Binder edits against a response regulator receiver

The target is a response regulator receiver from Hyphomicrobiales.

Target sequence: MRIGVDTSRTDNKRVFVVSGDEVTSAILTFMLTDGNETHELRDIEAAFEKGAEWKPDLLLVDAALVKAQGLSVLQDIAYRLPGAKVAIVVEEKDSGDAKTWVGAGAHAIIAHPLTIEAVRRQTDILLGRLSTKPKVQLFPRIPRTGSGV

Starting minibinder: QEEEDEEADAREFRELAAAIRAFVDGRRGRSAAGARHEFRRILEPIKRFLRRARRRRRRRRSRFRRRRRRRIREYIDALLEHLVAALQALKQ

The predicted pose of the binder on its target:
């Protein structure tokens, strides 16, 4: 670690992918493992156990797990994993619950069908990343159509 | 050597993409348990390819040209798109 290097460091943030669906878990992990340290967990209790050893910055929690335990699980996460952001991964059949989950403490909803862009963008927002990408375009790309040779 | 490595990457990508497509096409002919079992089987070589591809992208070795790094990124993103389609097929 170097003191004084303070811009857009590429330090891996710690992301828990919490899903009982092995396939969904693998896909989310592969979408996020570039630039993040990911850990796949099968349920909320496993996330608490791992989080005691290795504090996460973000949890992606499958909606099925939230439904199984009830809304209080979001308060439990906030208490036992303080500072961690929570996104709930929802299927269309559960989309009507999204406002309730946000009101109970979820920081974001990531809806199926999953896309690389949506998952990565929402994750980057929740992790508070200051982009290393230029925010100011001094020389924007100008399409050269119709100008000829 | 570098040309052979690029051809091997392209061949492996095509084989994996074809396996995912075949899974999607054959989904309706399988039970839910059978479909999940089959998808788990094809997922393992895809996992290995993606891990290997990401390690290659992060190691900026002189033998990797910018073109190959861009192409590997395209393979990763394309496989992830195919996997999303397969996940939708698995869930109905």

Every structure and every effect on binding described here comes from computation, not from an experiment.

The first trial is L80E, and its predicted effect on binding is strongly unfavorable. Binder L80, on helix 3, lies against the target's F30, M31 and I116. With glutamate there, the model cannot place the binder reliably. The likely reason is that a charged group pays dearly for leaving water to sit among nonpolar side chains. The starting design remains the parent, the best design so far, on which each edit is made.

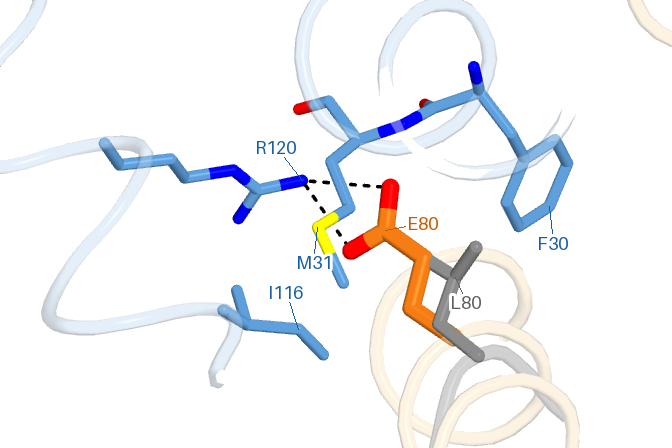
L80E beside target F30, M31, I116 and R120, with the old side chain in gray, the new one in orange and target residues in blue. Throughout, dashed lines are the polar contacts of just the one model drawn; the text follows the consensus of the predictions, so the two can differ.

Think of R57N as a neutral edit for predicted binding. R57, on binder helix 2, forms a salt bridge with the target's D34, whereas the shorter, uncharged asparagine makes no lasting contact. The bridge seems to be worth little here, as is common for ion pairs that compete with water. The parent is unchanged.

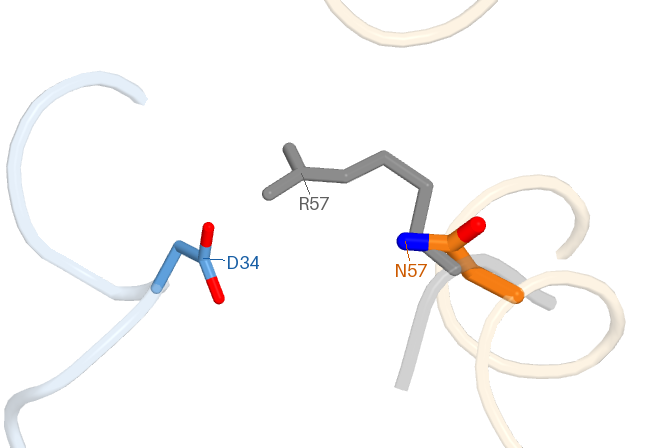
R57N with target D34.

If D77L goes ahead, the parent is expected to remain the better binder. D77, on helix 3, touches the target's I116 and pairs with its R120. Leucine might suit I116, but it cannot balance the arginine's charge, and the binder's placement becomes uncertain. This salt bridge may matter more than the previous one, so D77 stays.

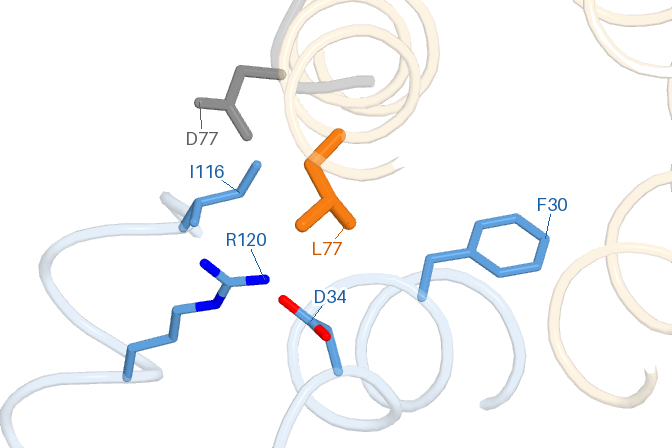
D77L with target F30, D34, I116 and R120.

For L83F, the predicted effect is unfavorable. L83, on helix 3, rests against the target's I27, and the phenylalanine variant yields no trustworthy complex. Both side chains are hydrophobic, which suggests a problem of size or shape. The edit is dropped.

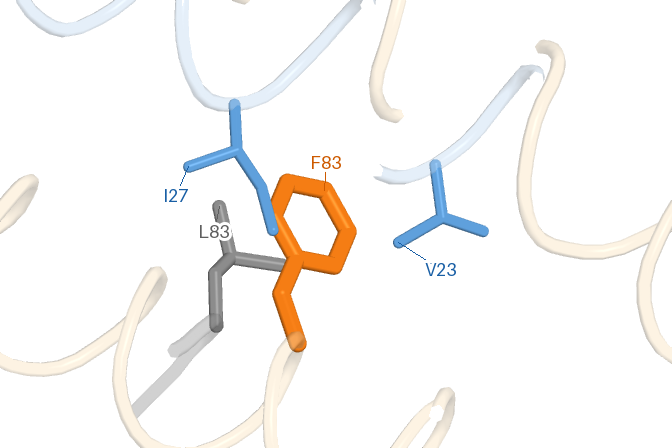
L83F with target V23 and I27.

K91S counts as neutral for modelled binding. K91, at the end of helix 3, forms salt bridges with the target's D21 and E91. Serine holds neither, and contacts also lapse between binder D77 and target I116 and between binder L87 and target V23. This parent apparently tolerates those losses, but nothing is gained and lysine stays.

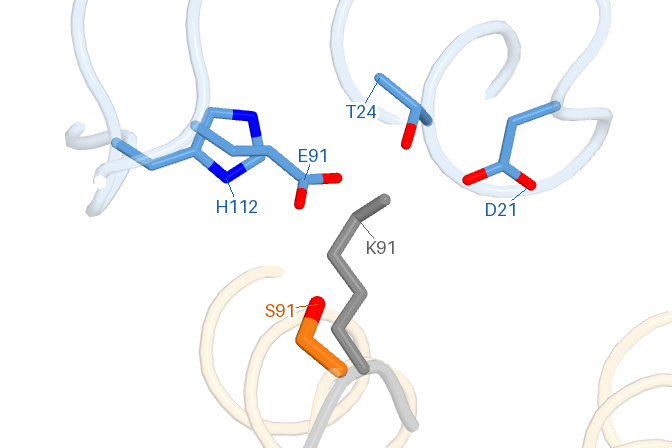
K91S with target D21, T24, E91 and H112.

With L80F, the parent is predicted to stay ahead. Phenylalanine keeps the position nonpolar, yet leucine's fit against target F30, M31 and I116 gives way to an uncertain binding arrangement. A broad, rigid ring probably fits this space less well than a branched chain, and it is not adopted.

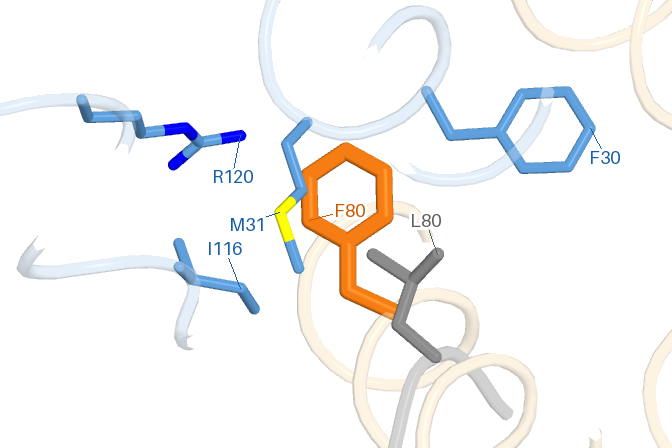
L80F with target F30, M31, I116 and R120.

L80Y is computed to be strongly unfavorable, again with no dependable placement of the binder. Tyrosine brings both a ring and a polar hydroxyl to the same hydrophobic patch. Taken together, the edits at this position suggest that bulk is costly and polarity more so. L80 is retained.

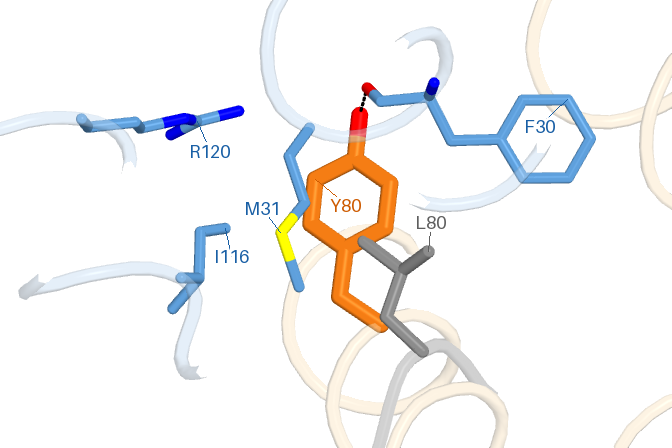
L80Y with target F30, M31, I116 and R120.

Think of R51Y as making no real difference to predicted binding. On helix 2, arginine and tyrosine both lie against the target's F30, and in the variant binder R54 gains a hydrogen bond to target T33. Either side chain seems able to cover this side of the ring. The parent keeps R51.

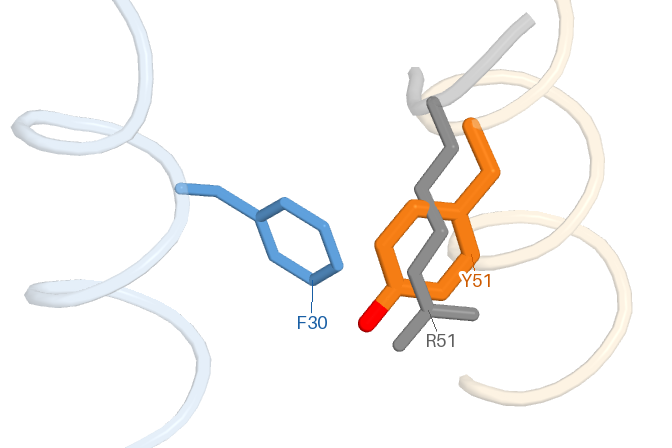
R51Y with target F30.

If L83W goes ahead, the parent is expected to bind better than the variant. Tryptophan replaces the leucine that meets target I27, and the model no longer settles on a position for the binder. As with phenylalanine, the site appears to lack room for a ring, so leucine stays.

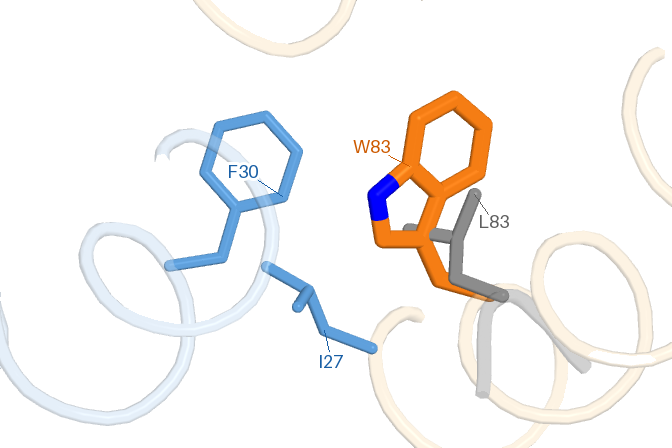
L83W with target I27 and F30.

The prediction for V84Y is unfavorable. V84, on helix 3, only grazes the target's I27, M31 and L114, which might suggest space to fill. With tyrosine, however, the modelled complex is unreliable. A light contact need not mean that a much larger residue will fit, and the edit is set aside.

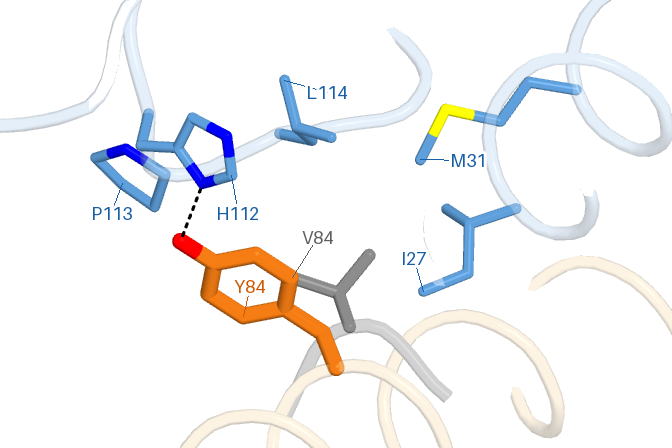
V84Y with target I27, M31, H112, P113 and L114.

Think of R54N as a large upgrade to predicted binding. R54, on helix 2, leans on the target's F30 and T33, while asparagine only brushes them. Nearby, binder R57 now lies against target D34 and binder R58 hydrogen-bonds to the backbone of target T33, although binder K91 loses its bridge to target D21. Perhaps the shorter side chain lets its neighbors settle closer, or eases repulsion along an arginine-rich helix. This design becomes the parent.

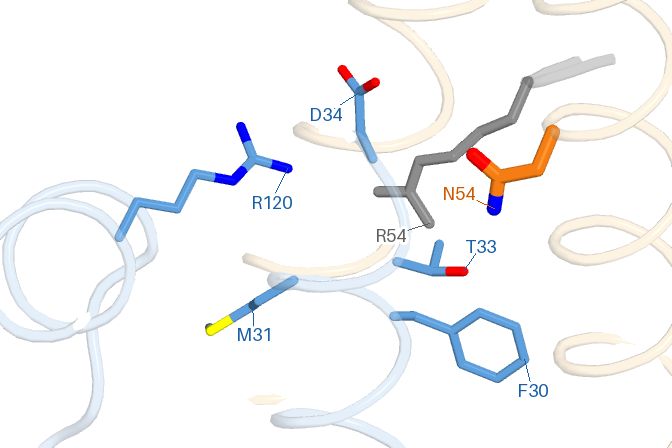
R54N with target F30, M31, T33, D34 and R120.

With R36L, the new parent is predicted to keep its lead. R36, on helix 2, forms a salt bridge with the target's D21, and leucine finds no stable partner. Binder K91 regains its own bridge to D21, apparently without making up the loss. A positive charge seems useful at this position, and R36 stays.

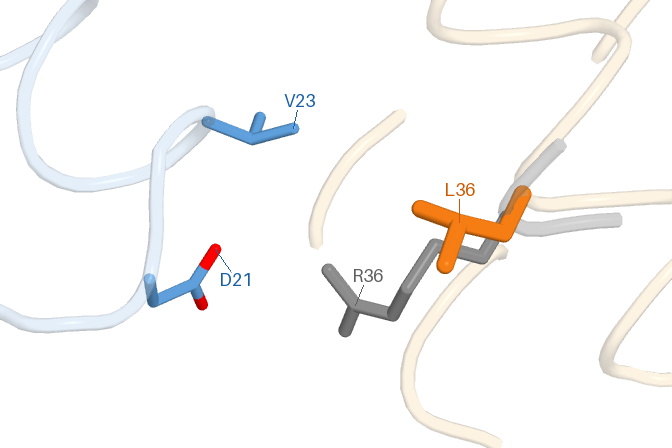
R36L with target D21 and V23.

Q88L is favorable for predicted binding. Glutamine and leucine at this helix 3 position both contact the target's P113, so the partner is the same and the chemistry differs. Leucine plausibly makes a better match for the nonpolar proline ring than an amide that prefers water. The edit is carried forward, making the parent R54N+Q88L.

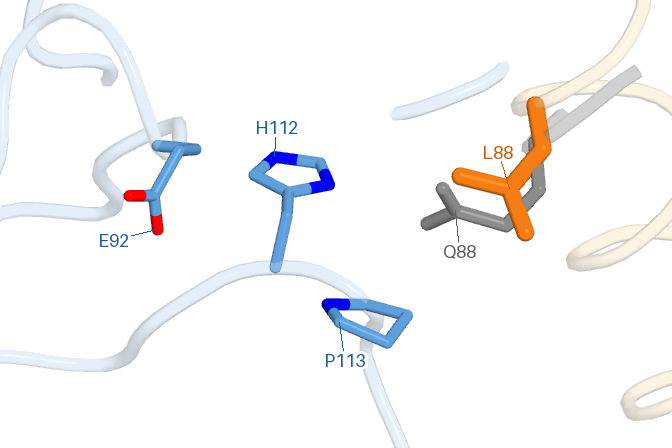
Q88L with target E92, H112 and P113.

K91L amounts to a large downgrade in modelled binding. In this parent, binder K91 touches and pairs with the target's E91. Leucine makes no persistent contact, and the binder also loses the hydrogen bond from R58 to target T33 and the contact of V84 with target I27. Since serine was tolerated earlier, lost charge may not be the whole explanation: leucine may suit these acidic surroundings poorly, or this parent may depend more on the lysine. K91 is kept.

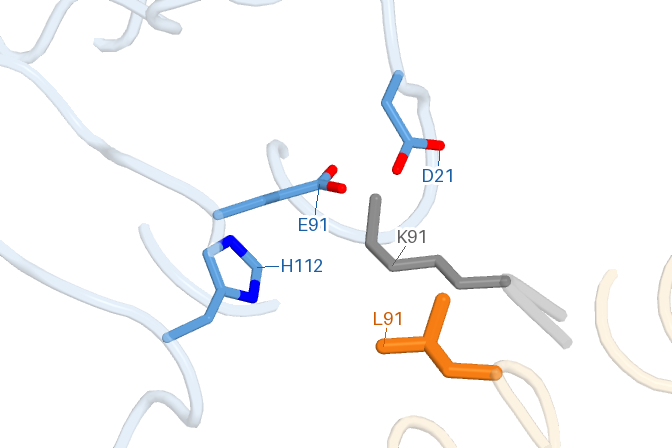
K91L with target D21, E91 and H112.

If L43K goes ahead, the parent is expected to be roughly matched as a binder. L43, on helix 2, contacts the target's E22 and V23. With lysine the binder shifts, and the new side chain meets target A26 and F30 and forms a salt bridge with target E40. Binder R36 switches from target D21 to E22, and binder F39 moves from target V23 to A26 and F30. One set of contacts seems to be traded for a comparable set, and the parent stands.

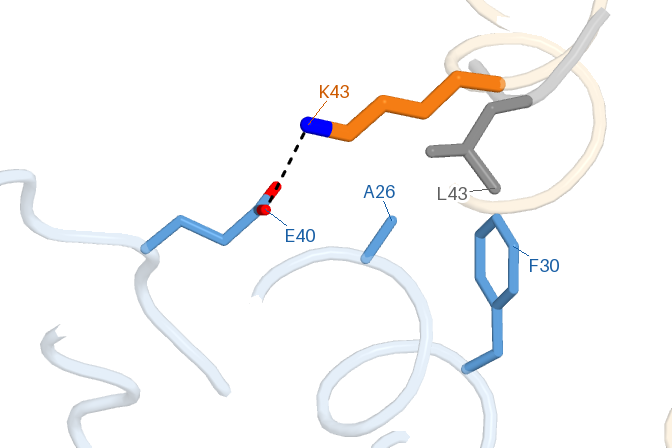
L43K with target A26, F30 and E40, the old binder laid onto the new pose.

For K47F, the computed effect is strongly unfavorable. K47, on helix 2, both pairs with the target's E22 and lies against its F30. Phenylalanine touches target A26 and F30 but gives up the charge pair. The bridge from binder R36 to target D21 also goes, and binder R57 comes close to the like-charged target R120. The added nonpolar contact probably cannot repay these electrostatic costs, so K47 stays.

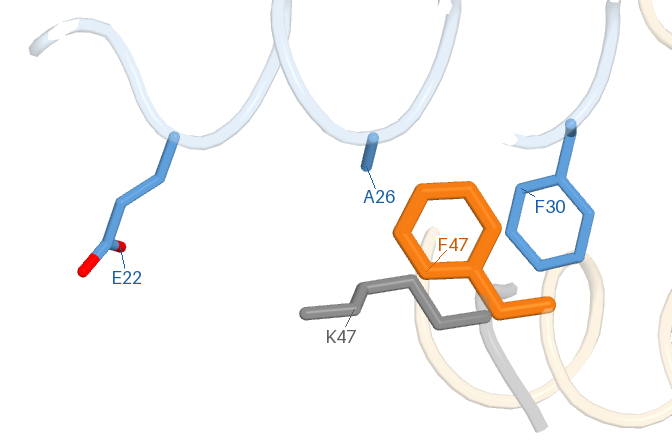
K47F with target E22, A26 and F30.

Think of E81R as a downgrade to predicted binding. E81, on helix 3, only skims the target's I116. Arginine forms a salt bridge with target E117, but the binder shifts: its L43 and I46 meet target F30, while its R36 leaves target D21 and its R51 leaves F30. The new arrangement appears to cost more than the bridge earns, and the edit is discarded.

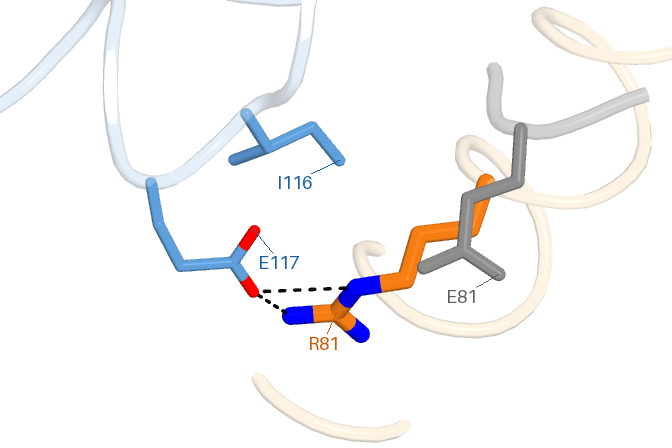
E81R with target I116 and E117.

With E4A, the parent is predicted to be the much better binder. Neither glutamate nor alanine at this helix 1 position keeps in contact with the target. Elsewhere, binder R73 approaches the like-charged target R120, binder L43 leaves target E22, and binder K91 regains target D21. These changes do not clearly explain so large an effect. E4 stays.

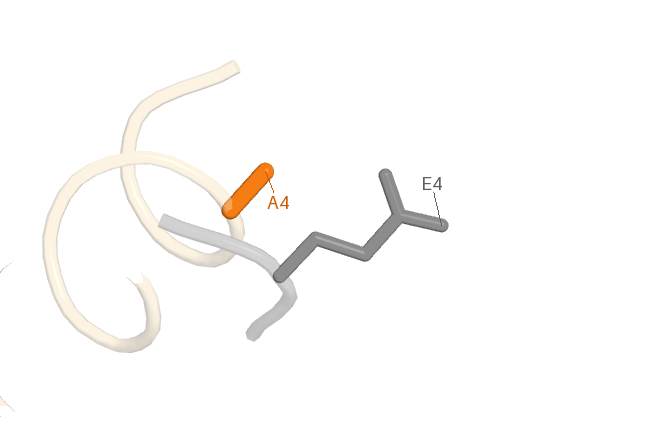
E4A, with no target residue close enough to be drawn.

The best design overall is R54N+Q88L, which has a confidently modelled interface and is predicted to bind far better than the start.

Final sequence: QEEEDEEADAREFRELAAAIRAFVDGRRGRSAAGARHEFRRILEPIKRFLRRANRRRRRRRSRFRRRRRRRIREYIDALLEHLVAALLALKQ

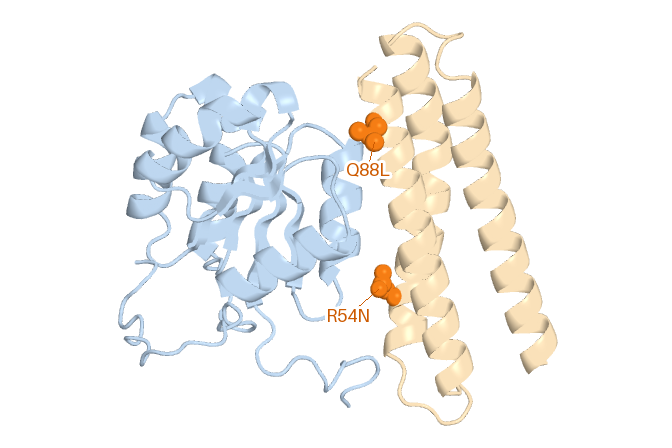
The whole final complex, with the target in pale blue, the binder in pale orange and the side chains that differ from the start as orange spheres.

The predictions favor a binder that covers the target's nonpolar surface with aliphatic side chains of modest size. On binder helix 3, that means L80 against target F30, M31 and I116, L83 and V84 against target I27, and leucine over glutamine at 88 against target P113. Binder F39, L50 and L87 also contact the nonpolar surface, though they are untested. Around this core, the predictions favor complementary charges: binder R36 for target D21, K47 for target E22, and D77 for target R120. At binder position 54 they prefer a short asparagine to arginine, while positions 43, 51 and 57 each tolerate the alternative tried.

They argue against aromatic rings at binder positions 80, 83 and 84, a negative charge at 80, and hydrophobic replacements for the charged residues at 36, 47, 77 and 91. They also favor keeping binder E81 and E4, even though the first makes only light contact with the target and the second has no lasting contact at all.